User: A single tyrosine, lying on a strand, stands out in the site on this target, a DUF6894 family protein from Bradyrhizobium. The binder is a nanobody, numbered sequentially along its chain rather than by an antibody scheme.

Target: MLLCTYSISDLTEFESDLAPIILDRDEAQEFASVLAQEILAEMPELICKGMCIVVYDEDGNAIAHAPLGAWQ

Starting nanobody: QVQLVESGGGSVQPGESLRLSCQASGRNVFIAMMAWYRQAPGKQRELVARIWKGGTINYGDSAWGRFTISRDNTRNTVYLQMTSLNVEDTAVYYCNGLAVSRDPPPTLGVYWGRGTQVTVSS

Structure prediction before any mutation:
Amino acid sequence: MLLCTYSISDLTEFESDLAPIILDRDEAQEFASVLAQEILAEMPELICKGMCIVVYDEDGNAIAHAPLGAWQ
Amino acid sequence: QVQLVESGGGSVQPGESLRLSCQASGRNVFIAMMAWYRQAPGKQRELVARIWKGGTINYGDSAWGRFTISRDNTRNTVYLQMTSLNVEDTAVYYCNGLAVSRDPPPTLGVYWGRGTQVTVSS
């Protein structure tokens, strides 16, 4: 189990505040993917904005990401 | 701006059941995920269960088929049905919620309830 953080980001100029979550490393990609799907279902206008969910480990390394979009 | 209010905790004997409830409220957000965590004295807070608005559920190791999470999306309320309780289940149970702002740009908010005590003793 890792104390991770996650955000929504366009990977260039915008990144939201980081939020904490405890995940196994193996769960990080599923977490990112499900969150992205939930946001798009509720806010479909985000599909082409270049946004991703990013999950970071305790050292700040990105360990998962999922796009808010169809080109995944 | 998001409030989480837990209820349903209390003292029970081993083998009994409890149902916890948590209602989320907030303006101009959607609650993407709601979860229950617990923390026993001297231990780290651990995931019990999480449920997403779309229905995906994840259980932590502590649930072991004894706990069931459910959610009423209309009321933004999450429930934890706990059965076959034992003394190791004694902890403060915390409601957790992930809110997403509907205002651009989208932002993430993580919120915690005050916790509700569950005590299992003979």

How do they meet?

Advisor: The structures and outcomes here all come from computation, with no laboratory measurement. The binder's CDR3 loop lies against that tyrosine, Tyr6, and its neighbors, while CDR1 and CDR2 meet the target's helical face, from Phe31 to Glu42. Each trial is compared with the parent sequence, the best design so far.

User: Does F30Q+W52R+N58T+R102Y strengthen binding?

Advisor: No, predicted binding gets much weaker, with no reliable pose. In the parent, binder Phe30 covers target Ile39 and Met43, Trp52 covers target Phe31, Val34 and Leu35, and Arg102 pairs with target Glu42. Asn58 only grazes the target. Losing two aromatic rings probably hurts, though no substitution is isolated.

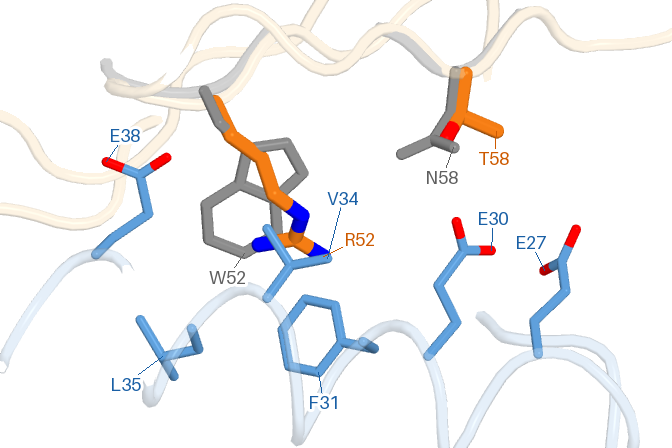
W52R and N58T overlaid on the parent pose near target Glu30, Phe31 and Leu35, with old side chains gray, new ones orange and target residues blue. Throughout, dashed lines are the polar contacts of just the one model drawn; the text follows the consensus of the predictions, so the two can differ.

User: Does F30N+P105I sacrifice binding strength?

Advisor: Yes, predicted strength drops. In CDR1, Phe30 reaches target Glu38, Ile39, Glu42 and Met43, whereas the small, polar asparagine keeps only Glu42. Ile105 still meets target Phe14, as the proline does, so the lost ring is the likelier cause.

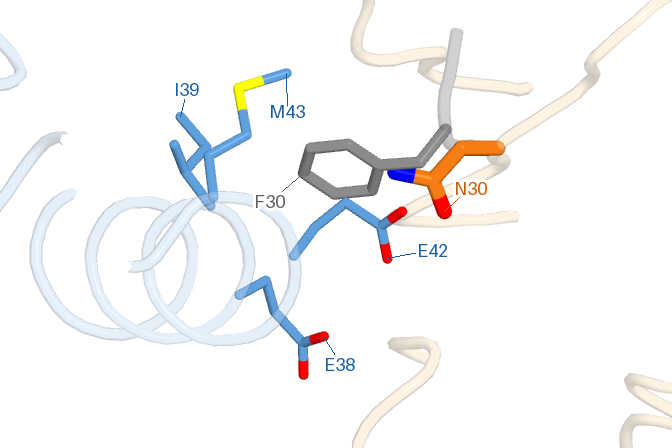
F30N beside target Glu38, Ile39, Glu42 and Met43.

User: Does binding survive R50N+P106D intact?

Advisor: No, it is predicted to weaken sharply, and the docking is uncertain. Arg50 in CDR2 only brushes the target, but Pro106 in CDR3 rests on target Ile8 and Leu46. A charged aspartate plausibly suits those oily neighbors poorly.

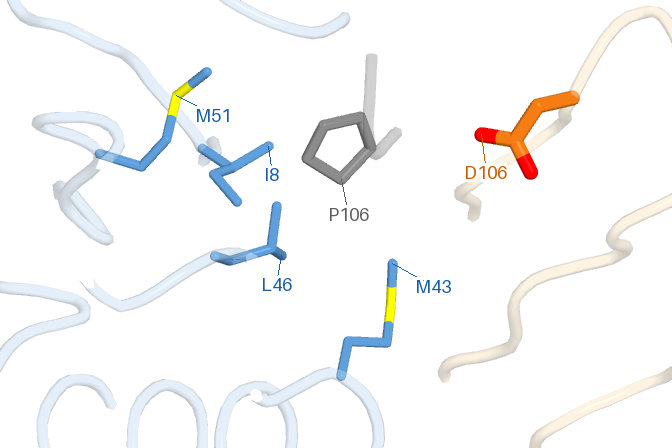
P106D overlaid on the parent pose near target Ile8 and Leu46.

User: Does L98F+V100T strengthen binding?

Advisor: No, computed binding is far weaker, with no dependable pose. In the parent's CDR3, Leu98 touches target Tyr6 and Leu35, and Val100 touches target Ile39. Added bulk at the first or a hydroxyl at the second could disturb that packing.

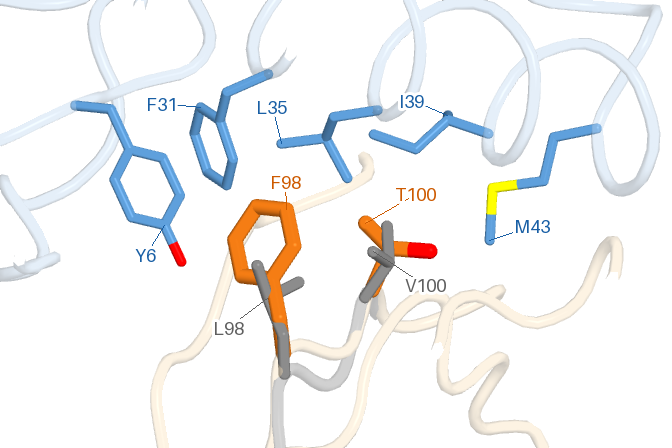
L98F and V100T near target Tyr6, Leu35 and Ile39.

User: Does F30R+W52N+K53N+R102Y sacrifice strength?

Advisor: Yes, the predicted loss is large, and no pose is trustworthy. The binder gives up its rings at 30 and 52, plus the salt bridges from Lys53 and Arg102 to target Glu42. Blame cannot be divided among them.

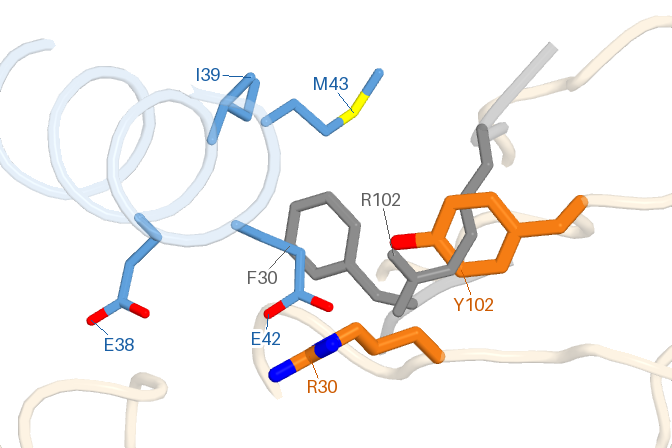
F30R and R102Y overlaid on the parent pose near target Ile39, Glu42 and Met43.

User: Does binding survive T107S+V110F intact?

Advisor: Yes, it is predicted to hold. Binder residue 107 is marginal either way. At 110, phenylalanine trades the valine's contacts with target Tyr6 and Ala19 for Pro20 and Ile21, apparently an even exchange. The parent stays.

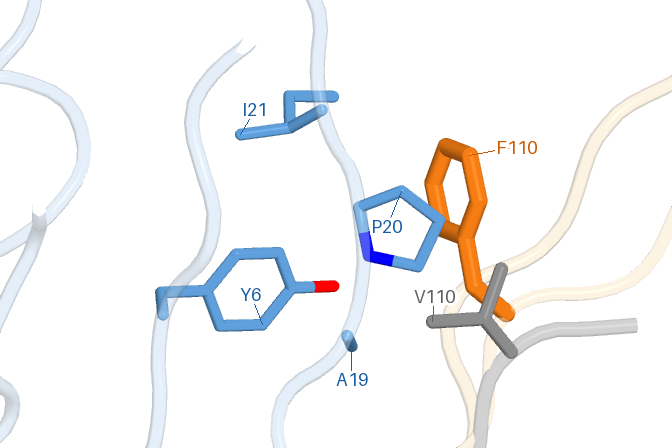
V110F among target Tyr6, Ala19, Pro20 and Ile21.

User: Does L98W+L108G strengthen binding?

Advisor: No, modelled binding gets weaker and the pose is unresolved. The parent's Leu108 lies along target Tyr6, Ser7 and Ile8. Glycine has no side chain to offer there, and tryptophan at 98 may crowd the neighboring space.

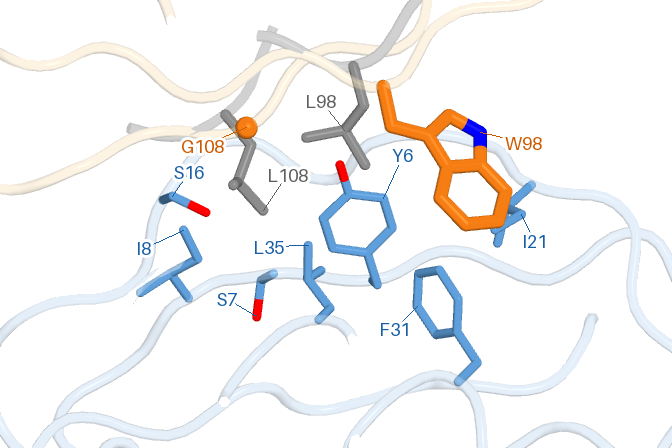
L98W and L108G near target Tyr6, Ile8 and Leu35.

User: Does G55D+N58L+V100S+L108I sacrifice strength?

Advisor: Yes, heavily, in a prediction that gives no firm pose. Binder Gly55 skims target Glu38, so aspartate could bring like charges together, while serine at 100 removes a hydrophobic partner for target Ile39. Neither explanation is tested alone.

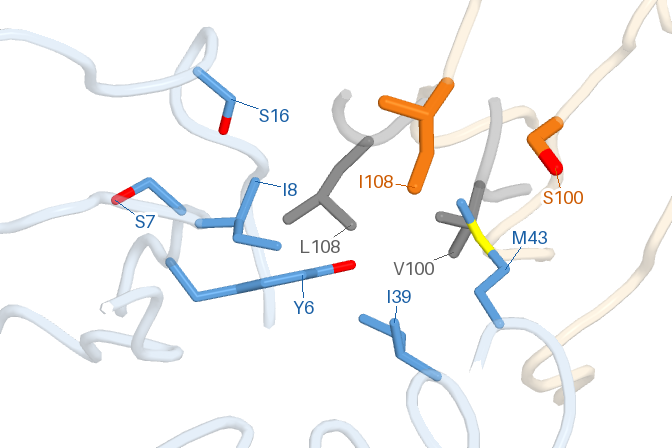
V100S and L108I overlaid on the parent pose near target Tyr6, Ile8 and Ile39.

User: Does binding survive K53W+P105F intact?

Advisor: No, it weakens in the prediction. Phe105 adds target Met51 to its Phe14 contact, but Trp53 cannot make the lysine's salt bridge to target Glu42. Binder Phe30 also slips off target Ile39 and Met43. The losses seem to outweigh the gains.

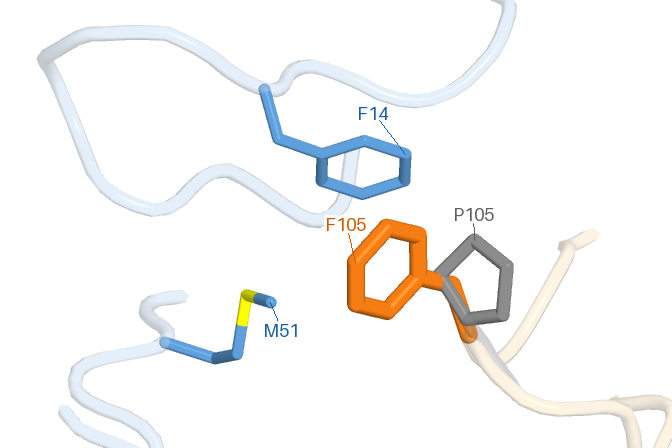
P105F beside target Phe14 and Met51.

User: Does N28D+V29T+T56I+T107S strengthen binding?

Advisor: No, predicted binding stays about the same. Binder residues 28 and 29 make no lasting contact before or after, and 107 loses only a faint one. Ile56 in CDR2 settles against target Val34, without evident overall benefit.

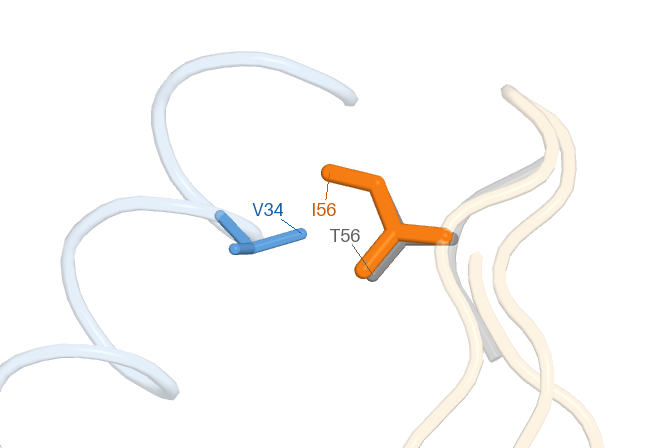
T56I beside target Val34.

User: Does A32G+G55R sacrifice strength?

Advisor: Yes, computed strength falls. Both binder positions have only glancing contacts, and Arg55 fails to engage target Glu38. Elsewhere, Phe30 loses target Met43, and Pro106 loses target Ile8 and Leu46, suggesting an indirect effect on the loops.

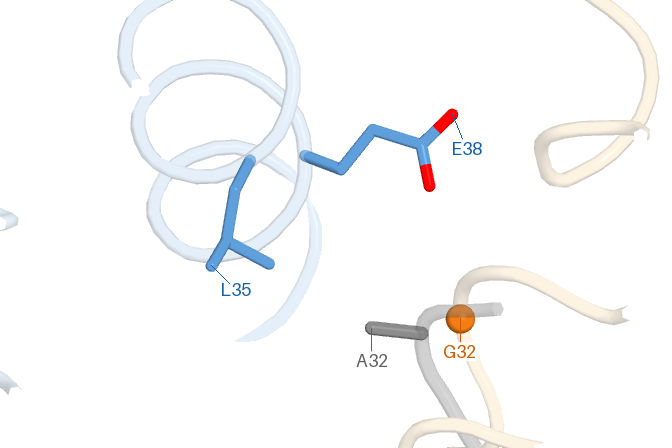
A32G near target Leu35 and Glu38.

User: Does binding survive F30S+W52F+V100S+P105T intact?

Advisor: No, it is expected to weaken greatly, with no credible pose. The binder shrinks its ring over target Phe31 and Leu35 and turns three hydrophobic contact residues polar. Whether Phe52 alone would serve remains unknown.

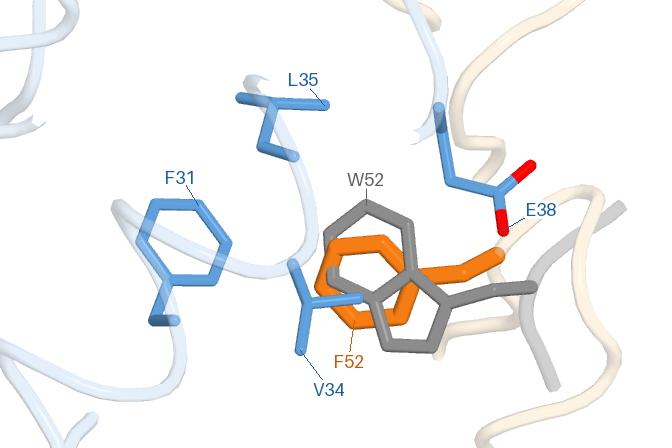
W52F near target Phe31, Val34, Leu35 and Glu38.

User: Does W52R+P106D strengthen binding?

Advisor: No, predicted binding is much weaker, and placement is again uncertain. Each substitution puts a charge where the binder meets hydrophobic target residues, around Phe31 and Leu46 respectively. Both also appear in earlier losses, but never alone.

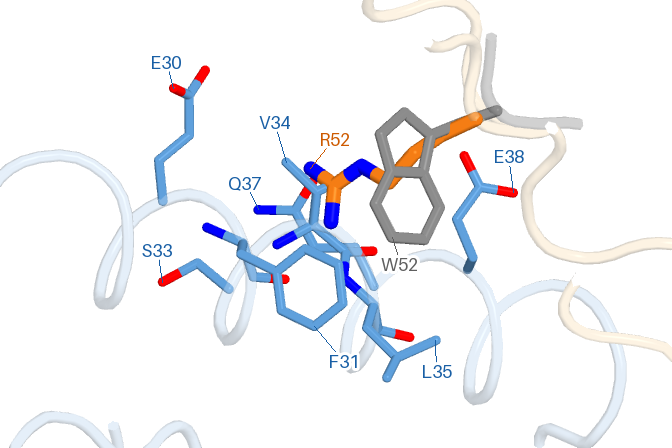
W52R overlaid on the parent pose near target Phe31, Val34, Leu35 and Glu38.

User: Does R102H+G109D sacrifice strength?

Advisor: No, predicted strength improves greatly. His102 in CDR3 gives up the arginine's salt bridge but lies against target Glu42 and Met43, and binder Val100 also reaches Met43. A ring may fit here better than a long, flexible cation. Asp109 has no steady contact, yet could influence loop shape, so credit is shared. This becomes the parent sequence.

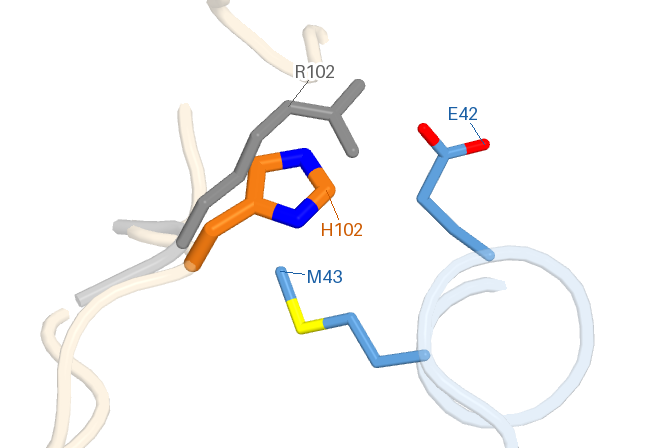
R102H beside target Glu42 and Met43.

User: Does binding survive S101W+L108W intact?

Advisor: Yes, intact as modelled. Binder residue 101 still just skims target Met43. Trp108 keeps the leucine's contacts, adds target Ala19, Leu35 and Ile53, and hydrogen-bonds to the target's Asp17 backbone. There is evidently room, but the extra contacts bring no clear gain, and the parent stays.

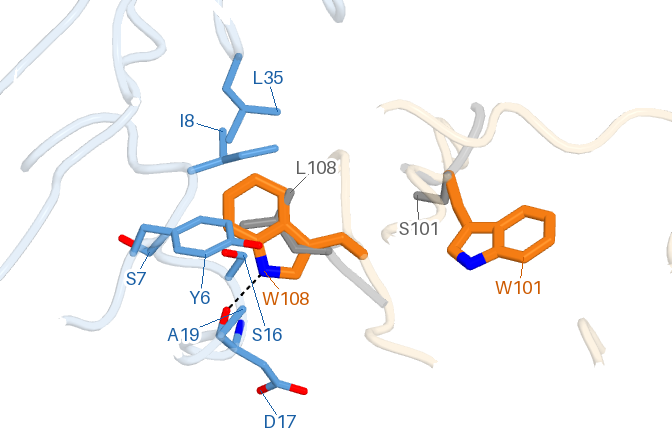
S101W and L108W, with target Tyr6, Ile8, Asp17 and Leu35.

User: Does N58W+V110S strengthen binding?

Advisor: Yes, it strengthens predicted binding. In CDR2, Asn58 hardly reaches target Glu30, whereas tryptophan spreads over target Asp24, Glu27 and Glu30 and hydrogen-bonds to Asp24. Its broad ring and NH group plausibly suit this acidic patch. Ser110 only brushes target Pro20, while binder framework residues Tyr37 and Arg45 gain target Ile22. Both substitutions carry forward.

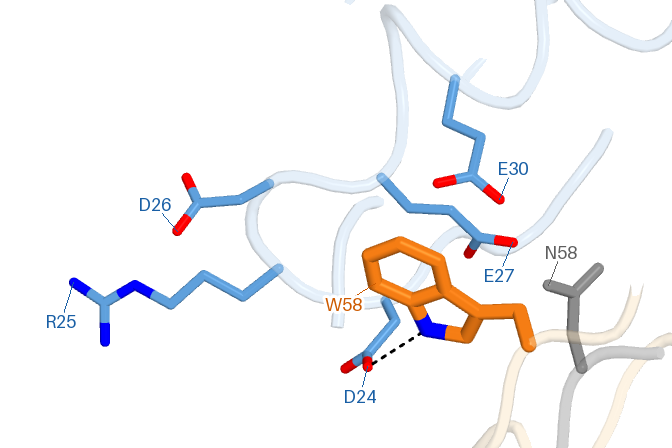
N58W near target Asp24, Glu27 and Glu30.

User: Does P104E+L108V sacrifice strength?

Advisor: No, predicted strength is preserved. Binder residue 104 stays off the target. Val108 keeps target Tyr6 and Ser7 but loses Ile8, while the binder's Asp109 backbone and Ser110 gain hydrogen bonds to Tyr6, perhaps compensating. The parent is unchanged.

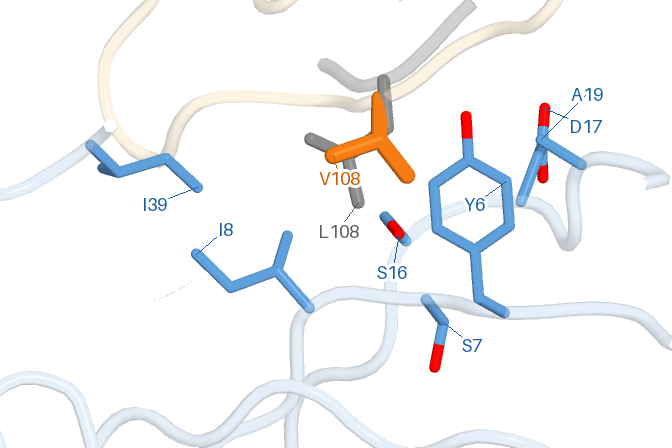
L108V near target Tyr6, Ser7 and Ile8.

User: Does binding survive R50I+K53N+L98W+L108N intact?

Advisor: No, predicted binding weakens sharply and the pose shifts. Binder Arg50, by now paired with target Glu27, and Lys53, paired with target Glu42, both lose their salt bridges. Asn108 leaves the Tyr6 strand to hydrogen-bond with target Ser16. Trp98 gains target Ile8 and Ile39 but loses Phe31, apparently too little compensation.

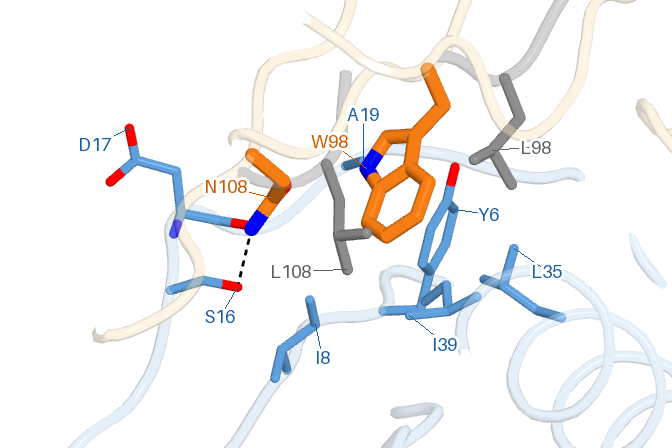
L98W and L108N near target Tyr6, Ser16, Leu35 and Ile39.

User: Does L98V+H102Y+P104E+L108V strengthen binding?

Advisor: Yes, predicted binding strengthens. Val98 keeps target Tyr6, Phe31 and Leu35, Val108 keeps the Tyr6 strand, and Glu104 makes no steady contact. Tyr102 covers target Glu42 and Met43 and adds a hydrogen bond to Glu42. Since P104E+L108V is neutral by itself, the gain probably involves L98V, H102Y or both. The earlier losses containing Tyr102 also lack Phe30 and Trp52. All four substitutions are kept.

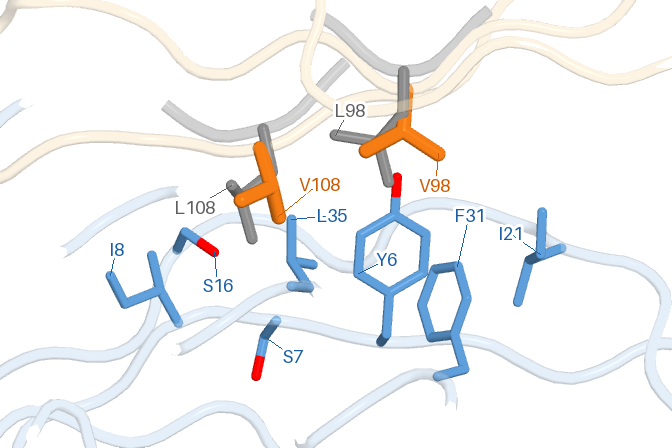
L98V and L108V near target Tyr6, Ile8, Phe31 and Leu35.

User: Which design is best overall?

Advisor: This last one, predicted to bind far better than the start, with a confidently modelled interface. It carries N58W+L98V+R102Y+P104E+L108V+G109D+V110S.

Final nanobody: QVQLVESGGGSVQPGESLRLSCQASGRNVFIAMMAWYRQAPGKQRELVARIWKGGTIWYGDSAWGRFTISRDNTRNTVYLQMTSLNVEDTAVYYCNGVAVSYDEPPTVDSYWGRGTQVTVSS

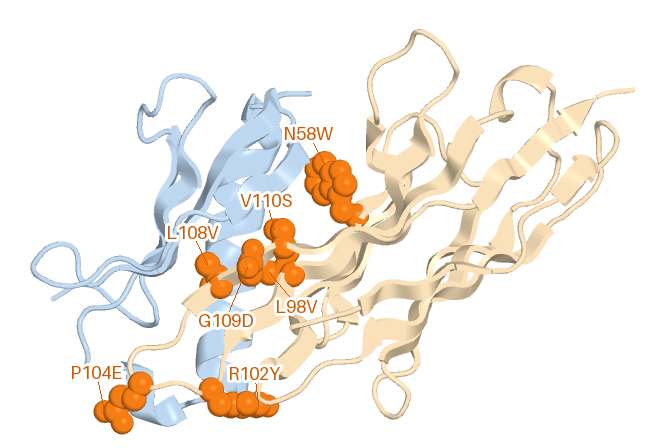
The whole final complex, target pale blue and binder pale orange, with side chains that differ from the start as orange spheres.

User: What does this target want from a binder?

Advisor: The predictions favor a hydrophobic center with polar partners around it, though every inference comes from combined substitutions. On the helical face, they favor aromatic binder residues: Phe30 over target Ile39, Trp52 over Phe31 and Leu35, Trp58 at Glu27 and Glu30, and histidine or tyrosine at 102 against Glu42 and Met43. Binder Arg50 and Lys53 supply positive charges for target Glu27 and Glu42.

In CDR3, they favor compact hydrophobic residues at 98 and 100, facing target Tyr6, Leu35 and Ile39, and the prolines at 105 and 106, facing target Phe14 and Leu46. Binder position 108 accepts valine, leucine or tryptophan along the Tyr6 strand, and Asp109 and Ser110 hydrogen-bond to that tyrosine.

The predictions argue against polar replacements at binder positions 30, 52, 100 and 106, large rings at 98, glycine or asparagine at 108, and removing the charges at 50 and 53. Extra contacts alone do not guarantee better predicted binding.